Designing a nanobody against a fungal dephospho-CoA kinase

How do you cover a greasy patch that is threaded with charge? This site on dephospho-CoA kinase (COAE, from Fungi incertae sedis) places exposed leucines beside lysines and arginines, on helices bordered by loops. A binder has to bury the hydrocarbon while leaving the polar groups with partners or with water.

The target sequence, possibly a single domain of the protein: MPTTCHRPRDELIECVLKSDCVRIQKHTVKECLQDPELIKTLPENCQAIRFSFLECKRSLLDMRRRFRGPKAS

The starting binder, a 121-residue nanobody: EVQLVESGGGVVQPGGSLRLSCAASGFTFRKYEMSWVRQAPGKGPEWVSWIVNDGDITFYADSVKGRFTISRDNSKNTLYLQMNSLRPEDTALYYCARDKGSLSDPGFDYSSQGTLVTVSS

Here is the predicted structure of the unmutated complex.
């Protein structure tokens, strides 16, 4: 079963590394993805990859819930 | 020190509405994705909703989709959950949680103590 989001994460990191946020403004990838003002500056393709990564993370949360099922005491 | 303090719980009738708030301090709120989690009596924790750090993207568990709305105000360091069309099965302890980070697998490193929501006739 898939238990990680490595592929979309790596694609997002690669995209952000090529962005002006990193190359010109000299921010780290993490900073460019944490600060809302910096997120807005990312190219449209990076935004699409970011959404795909977030969908993957959401899927992992949903998958964990289905596996846990209700437990009595 | 990181603090998350929620409020707004209470007793409502089926079909009613409540709005939960979560006040954050001790960290840079706008940098973190946030979630609401609930735990019904006798059950384990259930993820309810998730909002990204800039507020543009939200996700919901299927059980609450269309009825609950997560939002945030980064200028006030506050997370919200608007709960409409409440049902008895929504009865639970609701708490807010901070995500470990935007490049991490899903998981929470801090959570509030919780506020009880009871939906009963």
């Amino acid at each position: 079963m898939p238990t990680t989001c490595h592929r979309p994460r790596d694609e997002l990191i690669e995209c952000v590394l090529k962005s002006d946020c990193v190359r010109i403004q000299k921010h780290t990838v993490k900073e460019c993805l944490q600060d809302p003002e910096l997120i807005k500056t990312l190219p449209e393709n990076c935004q699409a990859i970011r959404f795909s990564f977030l969908e993957c993370k959401r899927s992992l949360l949903d998958m964990r819930r289905r596996f846990r099922g209700p437990k009595a005491s | 020190e990181v603090q998350l303090v929620e409020s707004g719980g209470g007793v409502v009738q089926p079909g009613g509405s409540l709005r939960l708030s979560c006040a954050a301090s001790g960290f840079t709120f706008r940098k973190y994705e946030m979630s609401w989690v609930r735990q019904a009596p006798g059950k384990g924790p259930e993820w309810v909703s998730w909002i990204v750090n800039d507020g543009d993207i939200t996700f919901y568990a299927d059980s609450v989709k269309g009825r609950f709305t997560i939002s945030r105000d980064n200028s006030k360091n506050t997370l919200y959950l608007q709960m409409n069309s409440l049902r008895p099965e929504d009865t639970a302890l609701y708490y807010c949680a901070r995500d470990k980070g935007s490049l991490s697998d899903p998981g929470f490193d801090y959570s509030s103590q919780g506020t009880l929501v009871t939906v009963s006739s």

Every structure and outcome here is a computed prediction, with no affinity measurement behind it. Each mutant is built on and compared with the best design so far, called the template. Substitutions are always in the binder, and numbering runs sequentially along each chain instead of following an antibody scheme.

Mutant 1. Binder E33 forms a salt bridge with target K57. What happens when E33->D shortens the acid? Result: The mutant ranks far worse and is dropped. No reliable pose emerges, so there are no new contacts to inspect. Since the charge is unchanged, the extra reach of glutamate probably matters.

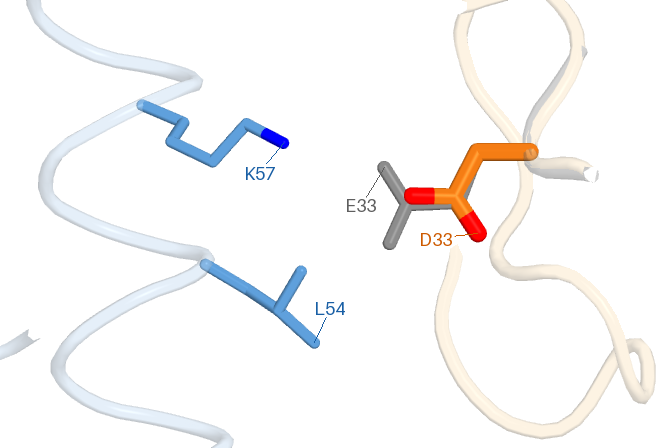
E33->D laid onto the earlier design's pose, with the old side chain gray, the new one orange, and target L54 and K57 blue. Only one of the repeated predictions is pictured each time, with dashes for its possible hydrogen bonds; the text follows the consensus of the predictions, so the two can differ.

Mutant 2. Binder S102 only grazes target L33, Q34, F53 and K57. How does S102->V fare? Result: It ranks far better and becomes the template. Valine rests against target L33 and Q34, while binder D54 gains contact with target I39. A compact nonpolar group likely covers this surface more effectively than serine's hydroxyl.

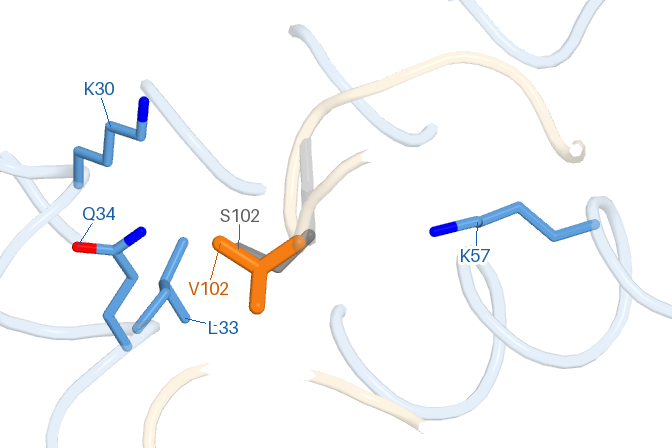
S102->V beside target K30, L33, Q34 and K57.

Mutant 3. Binder W50 lies across target L54, K57 and R58. What does the smaller ring of W50->Y do? Result: The ranking is essentially unchanged, and the template keeps tryptophan. Tyrosine contacts target L61, and binder D105 gains a hydrogen bond to target H6. The new interactions may roughly offset the old ones.

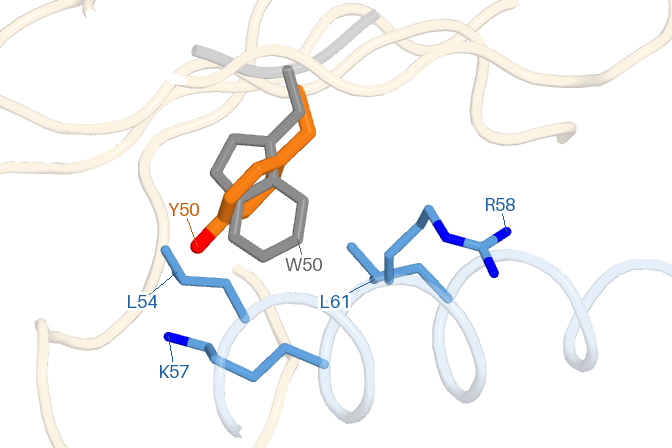
W50->Y with target L54, K57, R58 and L61.

Mutant 4. Binder F59 touches target L54, E55 and R58, and binder D109 shares a backbone hydrogen bond with target K71. What comes of F59->W/D109->V? Result: The pair ranks far worse and is discarded. W59 retains only target R58, V109 finds no lasting contact, and binder F108 leaves target L61. Thinner packing is a plausible cause, though either substitution could be responsible.

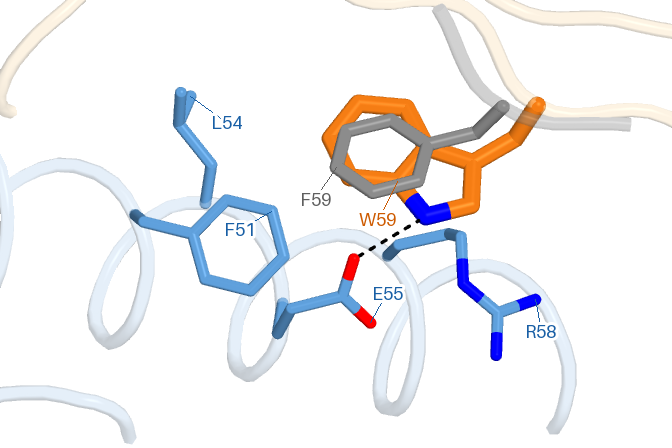
F59->W near target F51, L54, E55 and R58.

Mutant 5. Binder S104 makes glancing contact with target F53 and K57. How does the interface respond to the added bulk of S104->W? Result: This one ranks far worse, so serine stays. The W104 backbone bonds to target K57, and binder D105 gains target C5 and L60. However, binder W50 loses target K57 and R58, and binder N53 loses its hydrogen bond to target R50. The large ring seems to disturb the fit elsewhere.

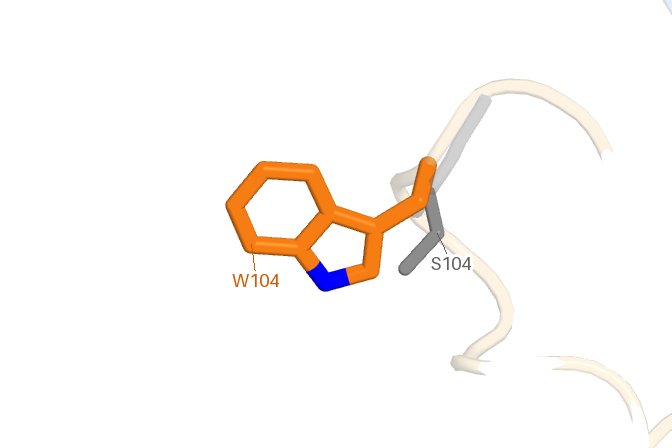
S104->W, with no target residue near enough to be drawn.

Mutant 6. Binder P106 sits against target K57, L60 and L61, and binder F108 against target L61 and F67. What does P106->W/F108->W bring? Result: The template stands, as the mutant ranks far worse. W106 touches target L60, L61 and R64, while W108 keeps the old partners. These modest contact changes hardly explain the drop. Losing proline's restraint on the loop may contribute, but the pair cannot establish that.

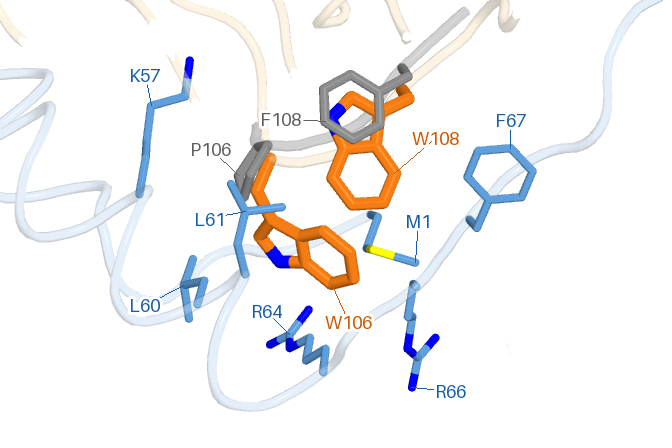
P106->W/F108->W among target residues including K57, L60, L61, R64 and F67.

Mutant 7. Binder D54 contacts target P36 and I39 and forms a salt bridge with target R50. What if D54->G removes the side chain? Result: The design ranks better, and G54 joins the template. Glycine merely brushes target P36. Elsewhere, the binder Y60 backbone bonds to target R58 and binder D105 engages target T4 and C5, although binder W47 and F59 lose target D62 and E55, respectively. Glycine may allow an overall fit that outweighs the salt bridge.

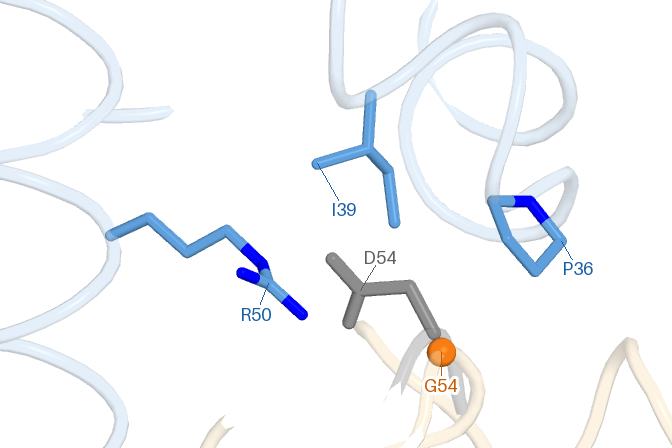
D54->G beside target P36, I39 and R50.

Mutant 8. Binder V102 leans on target L33 and Q34. How does V102->P compare? Result: The two rank about level, and valine remains. Proline keeps those partners and adds target K30, but binder L103 loses that lysine and binder D105 loses target T4 and C5. Either compact nonpolar residue appears to suit the position.

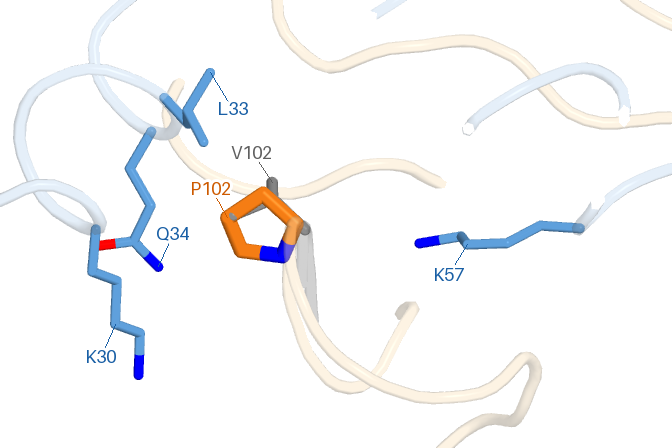
V102->P with target K30, L33, Q34 and K57.

Mutant 9. Binder N53 hydrogen-bonds to target R50 and to the backbone of target L33 and Q34. What is the effect of N53->Y? Result: It ranks far worse and is set aside. Tyrosine keeps the bond to target L33 and packs against target L33, Q34 and I39, but the other hydrogen bonds disappear. Binder R30, Y60 and D105 also lose contacts, while binder W47 and F59 gain some. Added packing apparently cannot replace the small amide's polar fit.

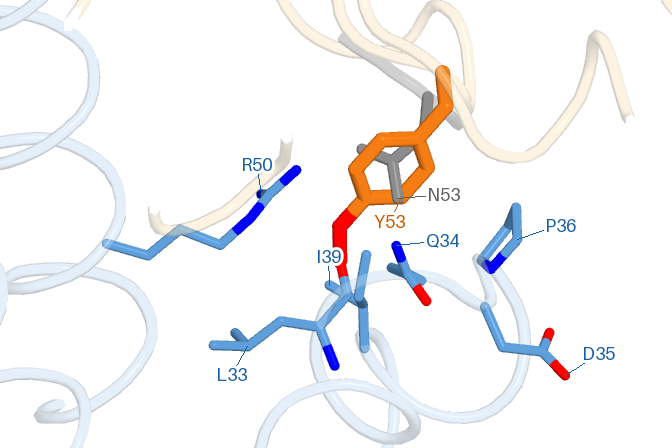
N53->Y near target L33, Q34, I39 and R50.

Mutant 10. Binder V102 covers target L33 and Q34, while binder Y110 scarcely reaches target K71. Where does V102->W/Y110->N land? Result: It ranks far worse, and neither substitution is kept. W102 spreads over target V29, K30, L33 and Q34, and N110 has no stable partner. Binder L103 trades target K30 for R9, and binder D105 loses target T4 and C5. The indole may displace its loop, although the loss of Y110 could also matter.

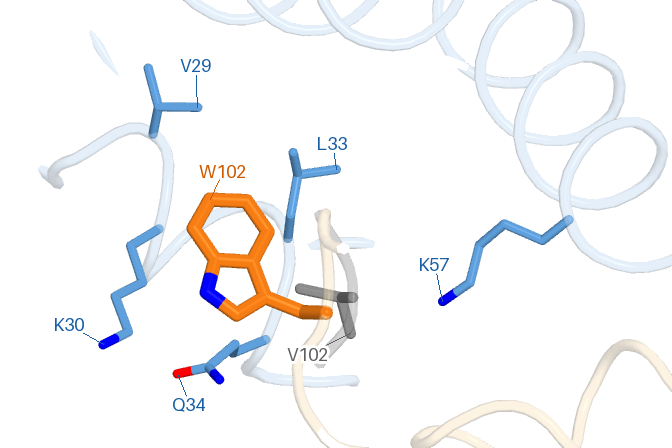
V102->W with target V29, K30, L33, Q34 and K57.

Mutant 11. In the current template, the backbone of binder S104 hydrogen-bonds to target K57. What does S104->N change? Result: The rank hardly moves, and the template is retained. Asparagine preserves that bond, binder D105 gains target L60, and binder G101 loses its backbone bond to target K57. A contact made through the main chain can plausibly tolerate another small polar side chain.

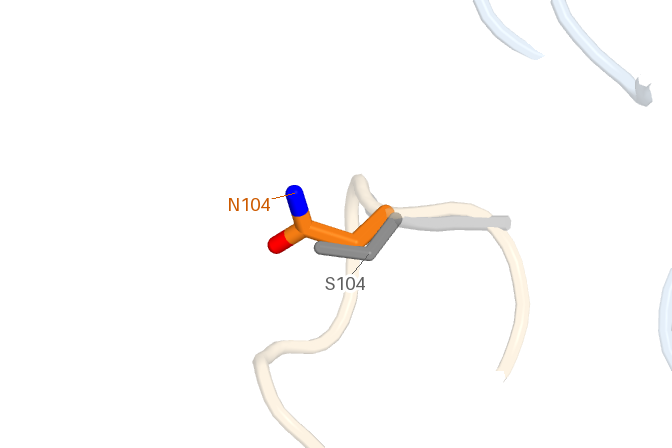
S104->N, with no target residue within drawing distance.

Mutant 12. Binder K31 rests on target Q34, and binder V52 on target L54. How does K31->L/V52->Y perform? Result: The combination ranks far worse and goes no further. Both positions keep their partners. L31 adds a backbone hydrogen bond to target Q34, and Y52 reaches target I39 and bonds to the target L33 backbone. Meanwhile, binder N53 loses its own bond to L33, and binder W50 loses target K57 and R58. Tyrosine may crowd its neighbours, but its effect is not isolated.

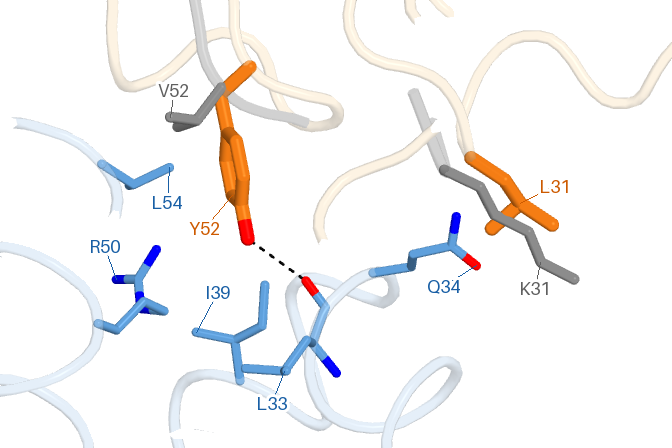
K31->L/V52->Y near target L33, Q34, I39, R50 and L54.

Mutant 13. Binder V52 touches target L54. What does one more carbon, through V52->I, do there? Result: Isoleucine ranks far worse, so valine stays. The L54 contact survives, but binder W50 comes away from target K57 and R58, and binder R30 from target P36. This suggests a tight space in which even a little extra volume shifts the surrounding residues.

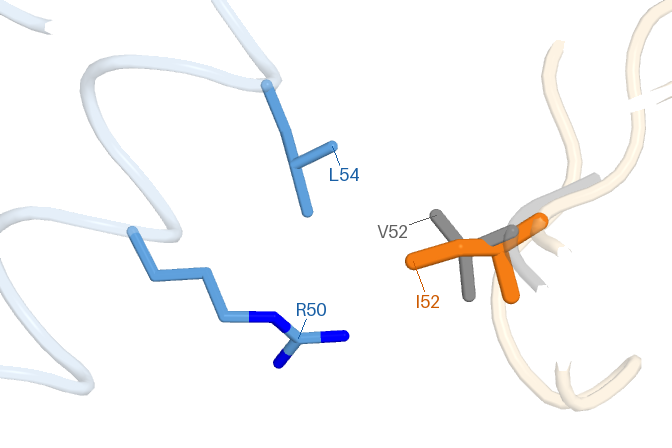
V52->I beside target R50 and L54.

Mutant 14. Binder W50 now contacts target L54, K57, R58 and L61, and binder F108 contacts target L61 and P70. What follows from W50->Y/F108->N? Result: The mutant ranks better, and both substitutions enter the template. Y50 touches target L61. N108 lies against target F67 and R68, with hydrogen bonds to R68 that involve the backbone on each side. Binder S35 and W47 gain target F67, and binder F59 gains target L61, while binder D99 loses its salt bridge to target K57 and binder P106 its bond to target R64. Because W50->Y alone is neutral in mutant 3, the new loop contacts are the likelier cause, though that comparison uses an earlier template.

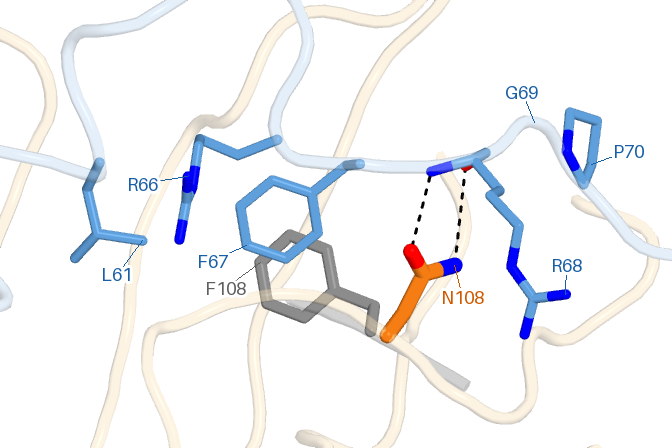
F108->N with target L61 and the loop from R66 to P70.

Mutant 15. Binder N108 contacts target F67 and hydrogen-bonds with target R68. How does the longer amide of N108->Q do? Result: It roughly ties with the template, which keeps asparagine. Glutamine preserves those contacts and adds bonds to the backbone of target R66 and G69. Binder Y95 and S111 rearrange their contacts, and binder F59 loses target L61. Both amides seem to fit, and the extra hydrogen bonds bring no clear predicted benefit.

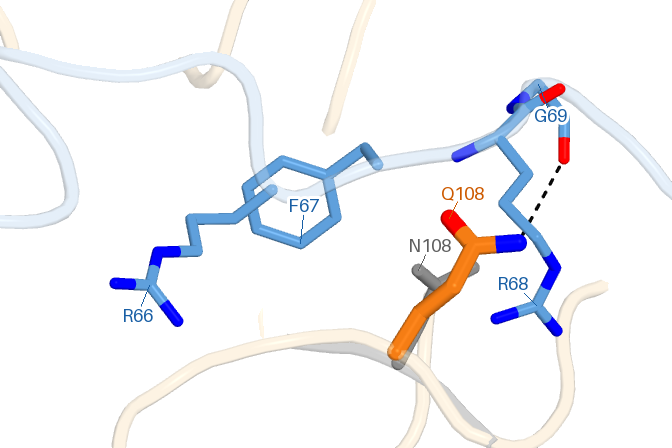
N108->Q beside target R66, F67, R68 and G69.

Mutant 16. Binder S104 bonds through its backbone to target K57, and binder N108 engages target F67 and R68. What happens with S104->G/N108->F? Result: The design ranks worse and is not adopted. The pose shifts, leaving G104 skimming target F53 and K57, and F108 on target L61. Binder W47, Y50 and F59 gain helix contacts, but binder S35 and V37 lose target F67. This fits a role for the amide in holding the target loop, although glycine's flexibility may contribute too.

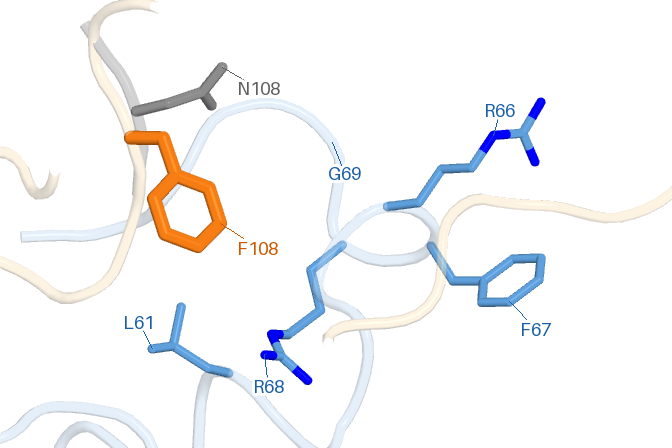
N108->F near target L61, R66, F67, R68 and G69.

Mutant 17. Binder S104 bonds to target K57, while binder P106 nestles against target K57, L60 and L61 and makes a backbone bond to target R66. What about S104->L/P106->Y? Result: Together they rank far worse, leaving the template unchanged. L104 keeps its backbone bond, and Y106 bonds to the target L54 backbone and touches target K57, L61 and F67. Binder R30 gains a salt bridge with target D35, but binder E33 loses its bridge to target K57, and binder Y50 and F59 lose target L61. Bulk at either position could be disrupting these central contacts.

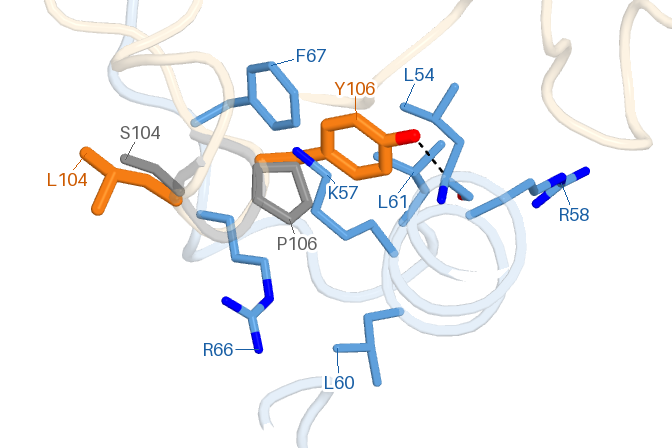
S104->L/P106->Y among target residues including L54, K57, L60, L61, R66 and F67.

Mutant 18. Binder V52 meets target L54, and binder P106 meets target K57, L60, L61 and R66. How does V52->W/P106->F turn out? Result: It ranks far worse and is rejected. The binder cannot be placed with confidence, so contacts offer no explanation. Crowding would be consistent with the other enlargements at these positions.

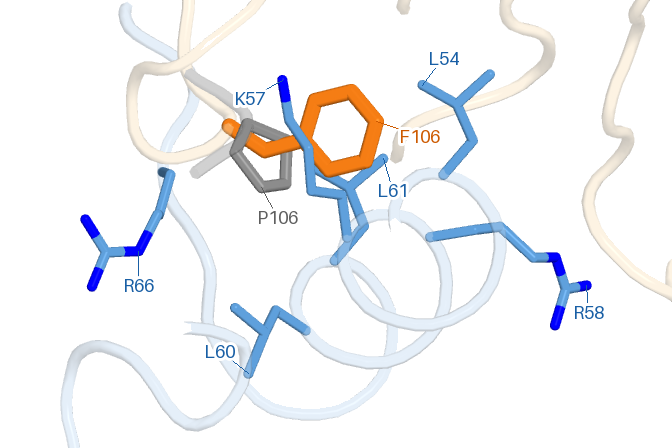
P106->F with target L54, K57, R58, L60, L61 and R66.

The best design overall is mutant 14, which carries W50->Y/D54->G/S102->V/F108->N relative to the start. It ranks far better than the starting nanobody, and its interface is predicted with confidence.

Its sequence: EVQLVESGGGVVQPGGSLRLSCAASGFTFRKYEMSWVRQAPGKGPEWVSYIVNGGDITFYADSVKGRFTISRDNSKNTLYLQMNSLRPEDTALYYCARDKGVLSDPGNDYSSQGTLVTVSS

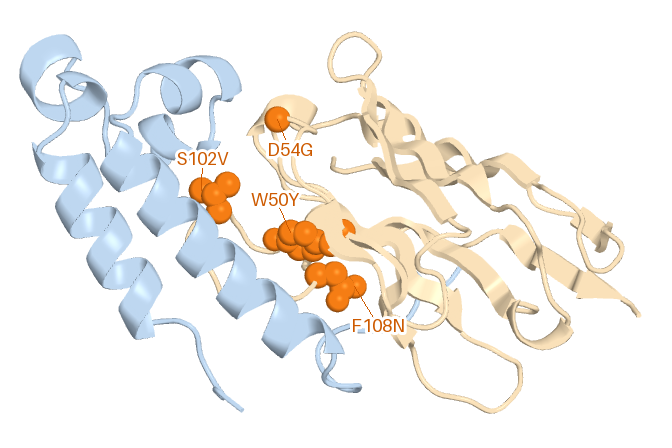
The whole final complex, with the target pale blue, the binder pale orange, and side chains that differ from the start as orange spheres.

So what does this target want? Along the helix bearing target L54, K57, R58 and L61, the predictions favor close packing around a well-placed charge. That means glutamate at binder position 33 to reach the lysine, valine at 52, proline at 106, and aromatic rings at 47, 50 and 59. Either tyrosine or tryptophan can serve at 50.

Around target L33 and Q34, they favor a compact nonpolar residue at binder position 102, valine or proline, with asparagine at 53 to bond to the target backbone and glycine at 54. At the loop containing target F67 and R68, the preferred designs have an amide, asparagine or glutamine, at binder position 108, a choice tested only alongside Y50. Binder position 104 does best small and polar.

The predictions argue against shortening binder E33, enlarging V52, or placing a large ring at 53 or 104. Extra bulk at 59, 102 and 106 also looks risky, though that evidence comes only from paired substitutions. In these models, a larger side chain often gains contacts of its own while its neighbours lose theirs, so each substitution is best judged across the whole interface.